The binder covered a helical, largely hydrophobic surface of Mediator of RNA polymerase II transcription subunit 11 from Saccharomycetaceae, rich in leucine and phenylalanine with a few charged side chains among them.

Target sequence: MQPPYIQERLKSLNDIETQLCSMLQEASQVTFIFGELKRGNESVKPQFENHVKQFYERLDKSTTQLRKEIQLLDENVGTRLLPINVNKKALGQDTEKMEEQLDLLSAILDPSKSK

The starting design, an 85-residue minibinder: SRPVRRITRVLLSLAPFLPPPLSTRVLALAAVLLELIADEDNPEEDEELRRMYREAVEEHKRRYGEEAGEAVEEEARRIGDAIFN

Backbone model:
Amino acid sequence: MQPPYIQERLKSLNDIETQLCSMLQEASQVTFIFGELKRGNESVKPQFENHVKQFYERLDKSTTQLRKEIQLLDENVGTRLLPINVNKKALGQDTEKMEEQLDLLSAILDPSKSK
Amino acid sequence: SRPVRRITRVLLSLAPFLPPPLSTRVLALAAVLLELIADEDNPEEDEELRRMYREAVEEHKRRYGEEAGEAVEEEARRIGDAIFN
């Protein structure tokens, strides 16, 4: 039996993965329906717009939750056991790069917030 | 088309943070979307997205081997066939 903190982290990471998979399902729907629009079937335009909207909503939720998990990792790296075998030096450098990419994604989602 | 380009950019930005097989699917979706937008009116943005795709695939191959790059191409073909067949 793992400590409750580790179990909560594993559950949260699994929830993030589920949200990312859902986001990719929306991207797949956008891809297929865009193909239909290119063939001239304009009757699917409301479906296209809905899946685009759902994609961005899923992306926003998953990146927000991932930022919180990165914060918890940074706050606890020296005080708690991590659930996965990680190289702490490499993880710290990758965490900074990941935060930069999340900022870029946030700017793509809402250009008015890029400042 | 502009929403599709933004989705493509998001997928390419996410791929370095995901392990296979998820990163393989992300890159394959990006490849298919790039082909679908190829006849749009914005060639400058299309060129930037294609550069981002090439760099993402090269990094994917560096991390996981040449076989991982072949997997992206195979998955992209599978998705494209499902769309047009």

All structures and outcomes here were computed, not measured, with each variant judged at its predicted interface. Each trial was made on the running best, and every change refers to a binder residue.

## Trial 1: I37S

Carrying I37S, the binder was predicted to attach about as firmly as the start. I37, in helix 2, had rested against target F34, which the small, polar serine only grazed. Binder L29 gained contact with target T31, perhaps offsetting the loss. The change was not kept.

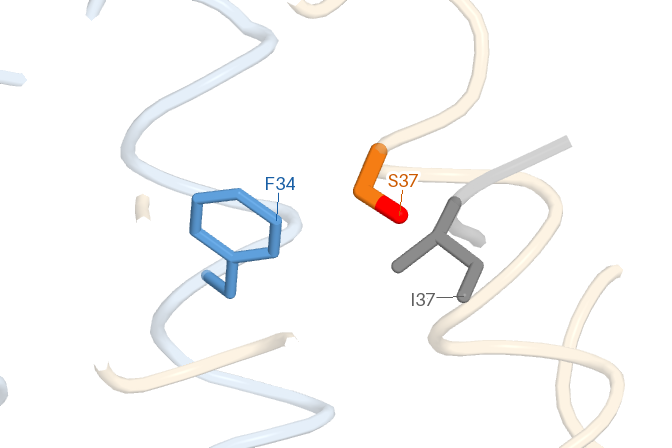
I37S beside target F34, with the old side chain in gray, the new one in orange and target residues in blue. Here and below, any dashes link polar atoms that lie close in one sampled model; some don't hold up in repeat predictions, and the text doesn't count them.

## Trial 2: V4Y

V4Y was a probable impairment. V4, in helix 1, had nestled against target F34 and F48, whereas the tyrosine variant could not be placed reliably on the target. The ring may have been too bulky for that space, and valine stayed.

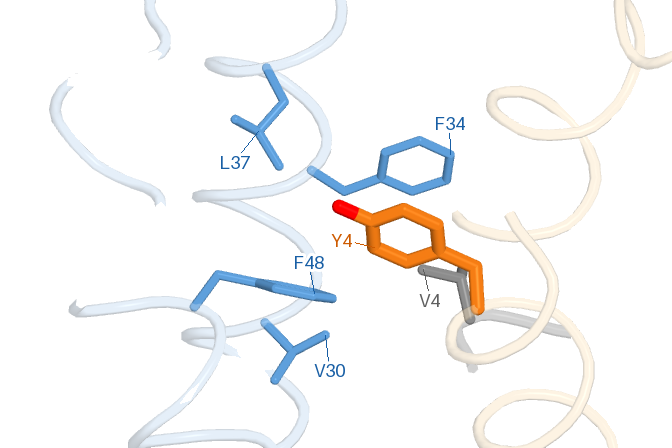
V4Y with target V30, F34, L37 and F48.

## Trial 3: E40D/R62E

With E40D/R62E, predicted association was on par with the running best. Loop residue E40 had formed a salt bridge with target K38, which the shorter aspartate did not maintain. Position 62, in helix 3, had no lasting target contact with either charge. Neither change was kept.

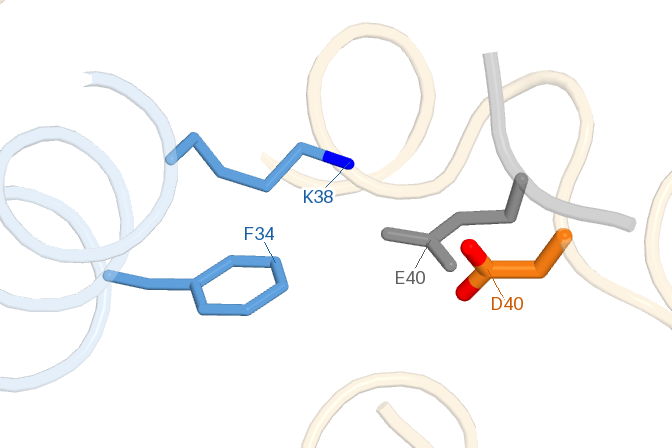
E40D near target F34 and K38.

## Trial 4: E40N

The E40N binder was expected to hold on with much the same firmness. Neutral asparagine gave up the salt bridge to target K38, and binder I37 lost its packing against target F34. The bridge seemed to add little in this setting, though E40 remained.

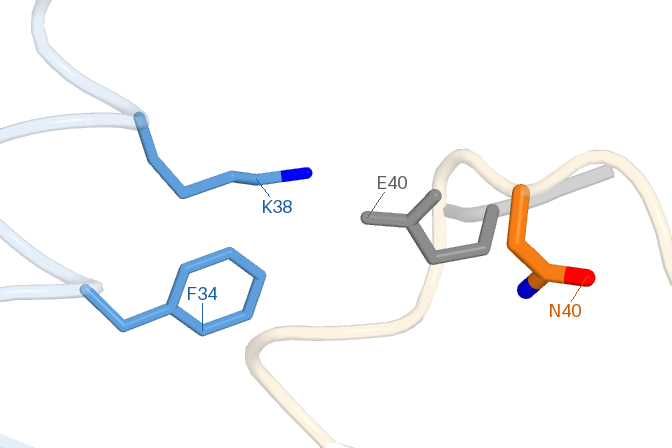
E40N near target F34 and K38.

## Trial 5: R9V

R9V was a probable wash and was set aside. Both arginine and valine at this helix 1 position leaned on target I108, suggesting that the contact needed only a hydrocarbon surface. Binder R6 also reached I108, while binder P3 and I37 lost their packing.

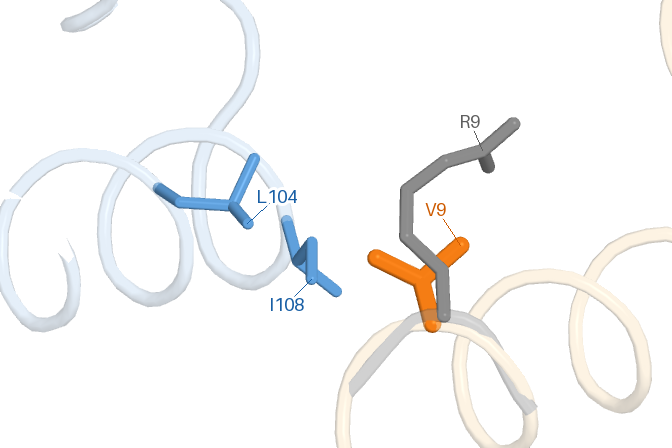
R9V with target L104 and I108.

## Trial 6: V26I

For the binder carrying V26I, modelled association was level with the running best. Isoleucine lay against target L24 from helix 2 just as valine had, and its extra carbon found no new partner. The start remained the running best.

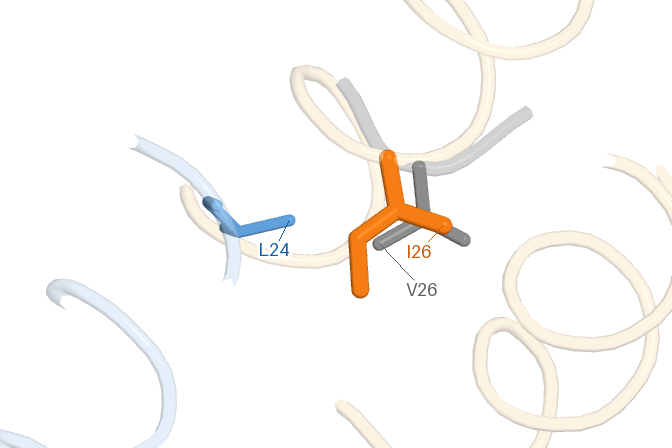
V26I beside target L24.

## Trial 7: S13R/I83V

Carrying S13R/I83V, the binder was predicted to attach more firmly. S13, in helix 1, had brushed target Q101, L104 and L105, while arginine made no stable contact. In helix 4, valine preserved isoleucine's packing against target T31 and F32 and its backbone hydrogen bond to R39. The contacts did not explain the gain or show which change produced it. Both were carried forward.

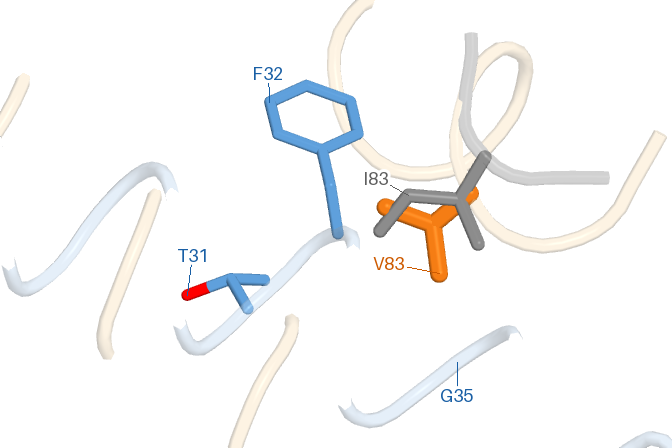
I83V with target T31, F32 and G35, the old binder laid onto the new pose.

## Trial 8: I37L

I37L was a probable improvement and joined the running best. By this point I37 only skimmed target F34, whereas leucine settled against the ring. The two side chains are the same size, but leucine branches farther from the backbone, which may have suited both the helix and the reach to F34.

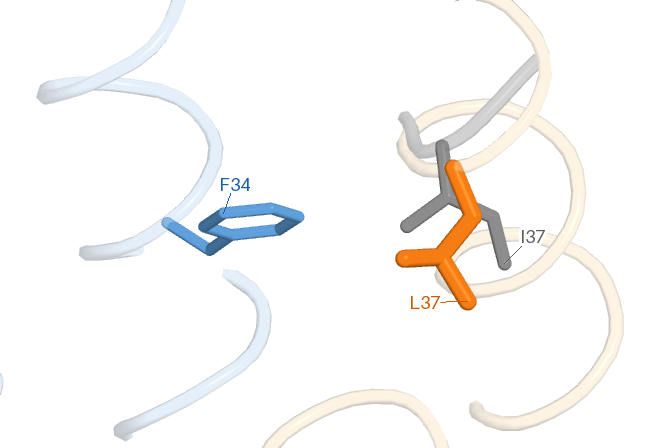
I37L beside target F34.

## Trial 9: L11F

With L11F, computed association was strongly disfavored relative to the running best. L11, in helix 1, had sat against target A27. Phenylalanine kept that contact and added target L24 and F55, but the ring probably crowded a space that leucine already filled. Leucine stayed.

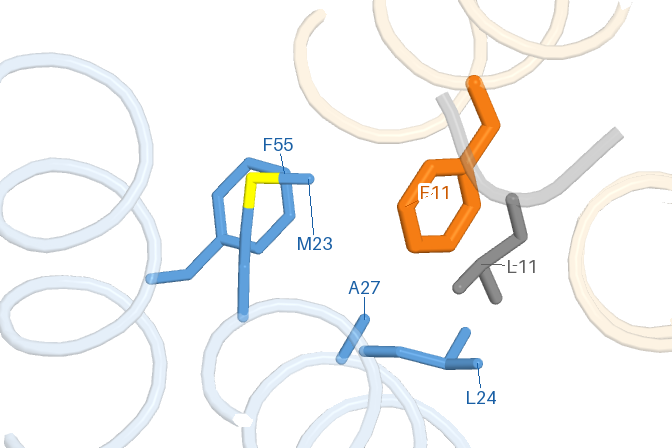
L11F among target M23, L24, A27 and F55.

## Trial 10: L22H

The L22H binder was expected to attach about as firmly as the running best. L22, in helix 2, had covered target L24, while the more polar histidine only brushed C21 and L24. New packing of binder R13 against target L105 and binder E40 against target K38 may have compensated. The change was not kept.

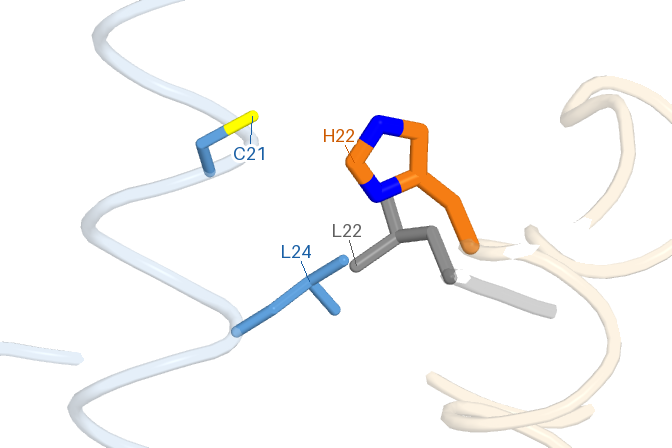
L22H with target C21 and L24.

## Trial 11: L11F/F84Y

L11F/F84Y was a probable impairment, and a large one. F11 again spread from target A27 onto L24 and F55, while position 84, in helix 4, scarcely met target R39 with either ring. Since L11F alone had fared similarly, it was the likely cause. Both changes were dropped.

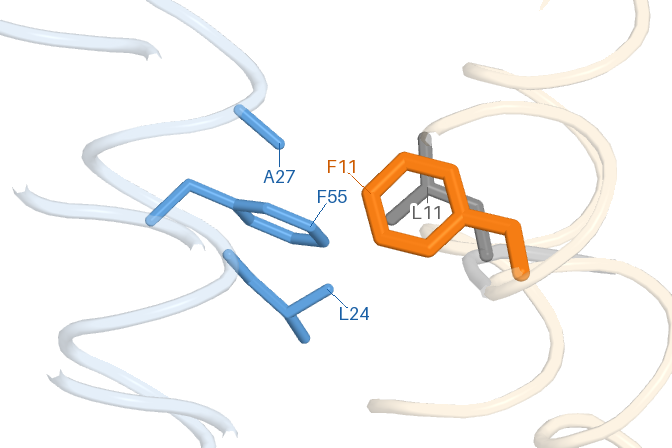
L11F with target L24, A27 and F55.

## Trial 12: V10T/P21R

For the binder carrying V10T/P21R, predicted association was favored over the running best. V10, in helix 1, had touched target F55 and L59; threonine, similar in shape but polar, kept only F55. Position 21, in helix 2, had no steady contact before or after. The binder shifted on the target, possibly because replacing proline relaxed the backbone, but the contacts gave neither change clear credit. Both were carried forward.

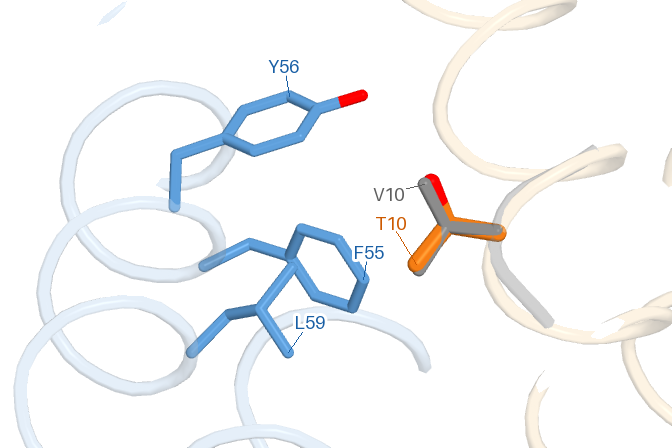
V10T with target F55, Y56 and L59, the old binder laid onto the new pose.

## Trial 13: V4Y

Carrying V4Y, the updated binder was predicted to attach less firmly. Tyrosine retained valine's contacts with target F34 and F48 and added V30, but the pose moved. Binder P3 traded target V52 for F48, and binder T10 gained a hydrogen bond to target Y56. Making room for the ring probably cost more than the added contacts returned, and valine stayed.

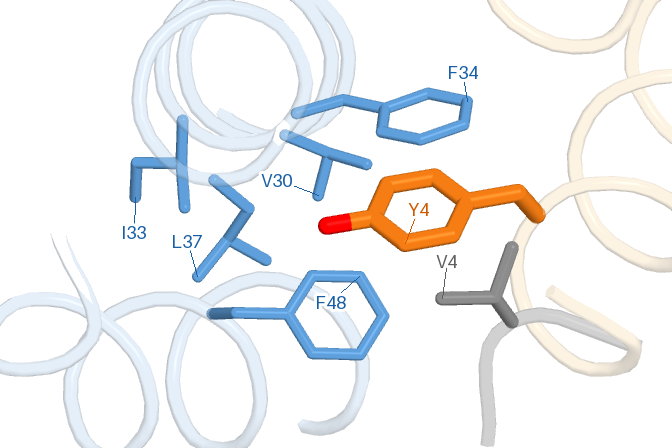
V4Y among target V30, I33, F34, L37 and F48.

## Trial 14: T10V/L33M

T10V/L33M was a probable wash and was not adopted. The restored valine reached target I108 as well as F55, and the longer methionine in helix 2 reached target V30 as well as T31. Binder L22 meanwhile lost target L24. The result hinted that threonine was not essential at position 10, although the two changes could have offset each other.

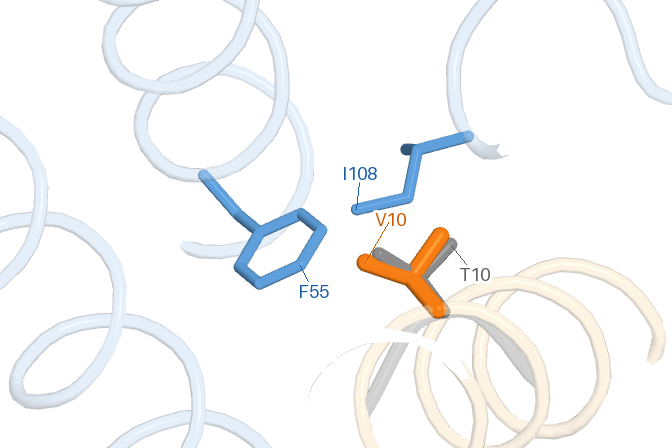
T10V with target F55 and I108, the old binder laid onto the new pose.

## Trial 15: L14Q/L37S

With L14Q/L37S, modelled association was heavily disfavored. L14, in helix 1, had rested on target M23, while glutamine lay against L59 instead. S37 hardly reached target F34, and the salt bridge from binder E40 to target K38 disappeared. Putting two polar side chains against hydrophobic surface probably caused the drop. Serine had been tolerated at 37 in trial 1, but there it replaced isoleucine, so the blame could not be divided. Both leucines stayed.

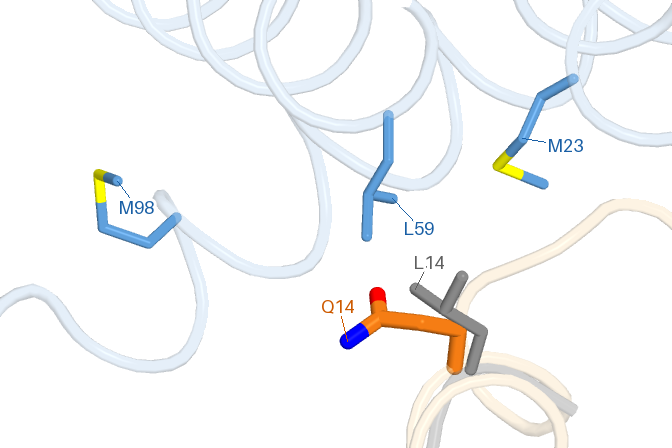
L14Q with target M23, L59 and M98.

## Trial 16: L37W/V83W

The L37W/V83W binder was expected to attach far less firmly. L37 had packed against target F34, and V83 against F32 with a backbone hydrogen bond to target R39. With two tryptophans, no dependable arrangement of the complex emerged. One or both were probably too large, and the pair was dropped.

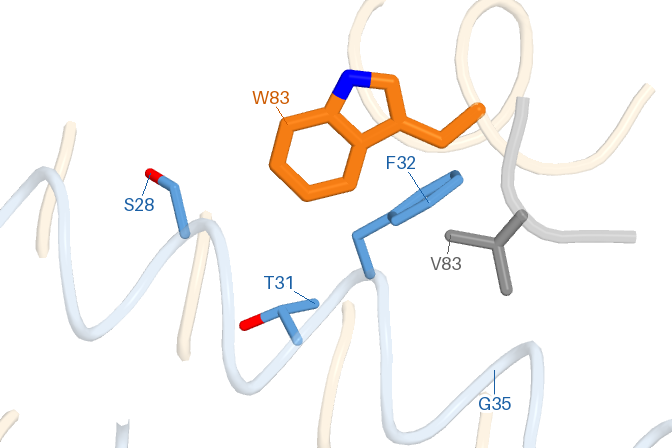
V83W with target S28, T31, F32 and G35.

## Trial 17: F17Q/E40F

F17Q/E40F was a probable impairment and was not kept. Position 17, in helix 1, had no persistent contact in either form. F40 lost the salt bridge to target K38 without finding another partner, and the pose shifted. Because losing that bridge had been tolerated earlier, an exposed ring at 40 or a lost structural role for binder F17 may have mattered.

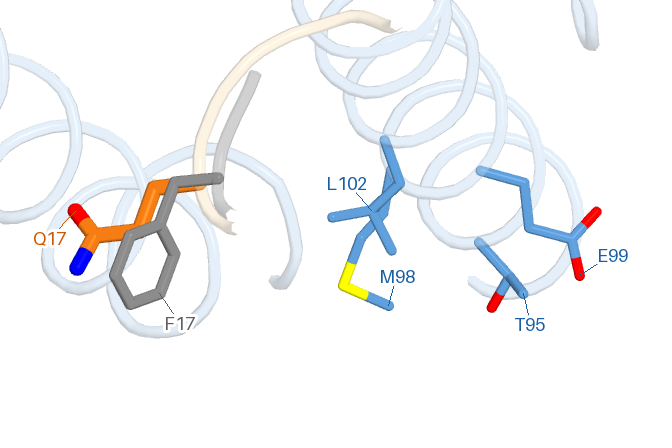
F17Q with target T95, M98, E99 and L102.

## Trial 18: V4E/L36V

For the binder carrying V4E/L36V, predicted association was strongly disfavored. V4 had contacted target F34 and F48, while L36, in helix 2, had lain over target F34 and G35 with a backbone hydrogen bond to K38. The variant's placement was too uncertain to assign contacts. A charge beside aromatic rings and a shorter side chain at 36 could each have hurt. Neither was kept.

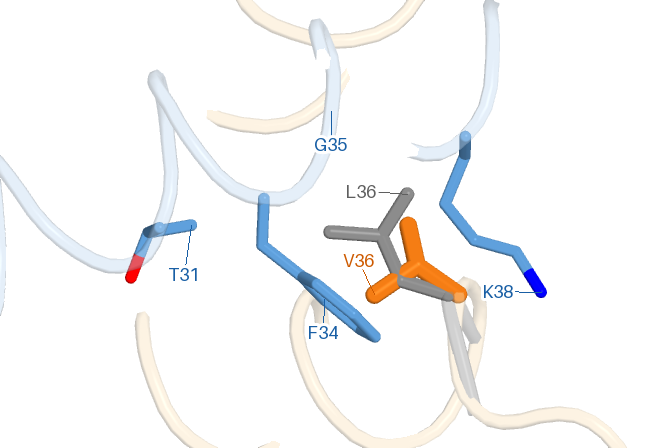
L36V with target T31, F34, G35 and K38, the variant laid onto the earlier design's pose.

## Trial 19: V26A

Carrying V26A, the binder was predicted to attach more firmly. Alanine gave up most of valine's contact with target L24, but binder R13, L14 and L18 gained packing against target I108, L105 and L20, respectively. Whereas isoleucine had made no real difference here, trimming the side chain may have let the partners settle closer, and alanine also favors a helix more than either branched residue. The change was kept.

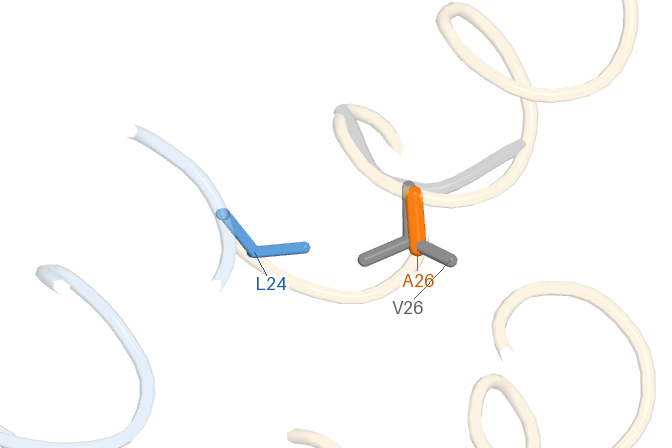
V26A beside target L24, the old binder laid onto the new pose.

## The best design and what the target favored

The best design combined V10T/S13R/P21R/V26A/I37L/I83V. It ranked far above the start, and its interface was predicted with confidence.

Final sequence: SRPVRRITRTLLRLAPFLPPRLSTRALALAAVLLELLADEDNPEEDEELRRMYREAVEEHKRRYGEEAGEAVEEEARRIGDAVFN

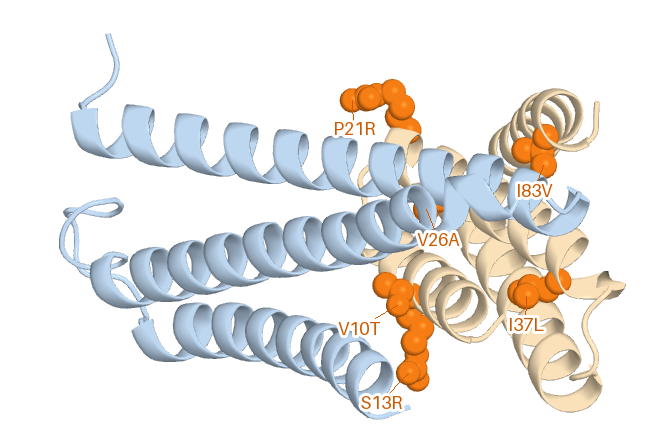
The whole final complex, with the target in pale blue, the binder in pale orange and side chains that differ from the start as orange spheres.

The predictions favored a hydrophobic face of small and medium side chains on binder helices 1 and 2. In helix 1, V4 met target F34 and F48, I7 and L11 gathered around target F55, and L14 lay against target M23, L59 and L105. In helix 2, L29, V32 and L33 covered target A27, S28 and T31, while L36 and L37 shared target F34. From helix 4, V83 added packing against target T31 and F32. The clearest single preferences were leucine over isoleucine at binder position 37 and alanine over valine at 26.

Polar contacts completed the modelled interface. Binder L36 and V83 made backbone hydrogen bonds to target K38 and R39, and binder R21 and E40 formed salt bridges with target E17 and K38. The R21 bridge was never tested alone, and the E40 bridge appeared dispensable in the starting design. Binder positions 9, 10, 22 and 33 tolerated the alternatives tried.

The predictions argued against aromatic rings at binder positions 4 and 11, even when these touched more of the target. On the less certain evidence of paired changes, they also disfavored tryptophans at 37 and 83, polar residues at 14 and 37, glutamine at 17 with phenylalanine at 40, and a charge at 4 with a shorter side chain at 36. Overall, they favored aliphatic side chains that fitted the available space over added bulk.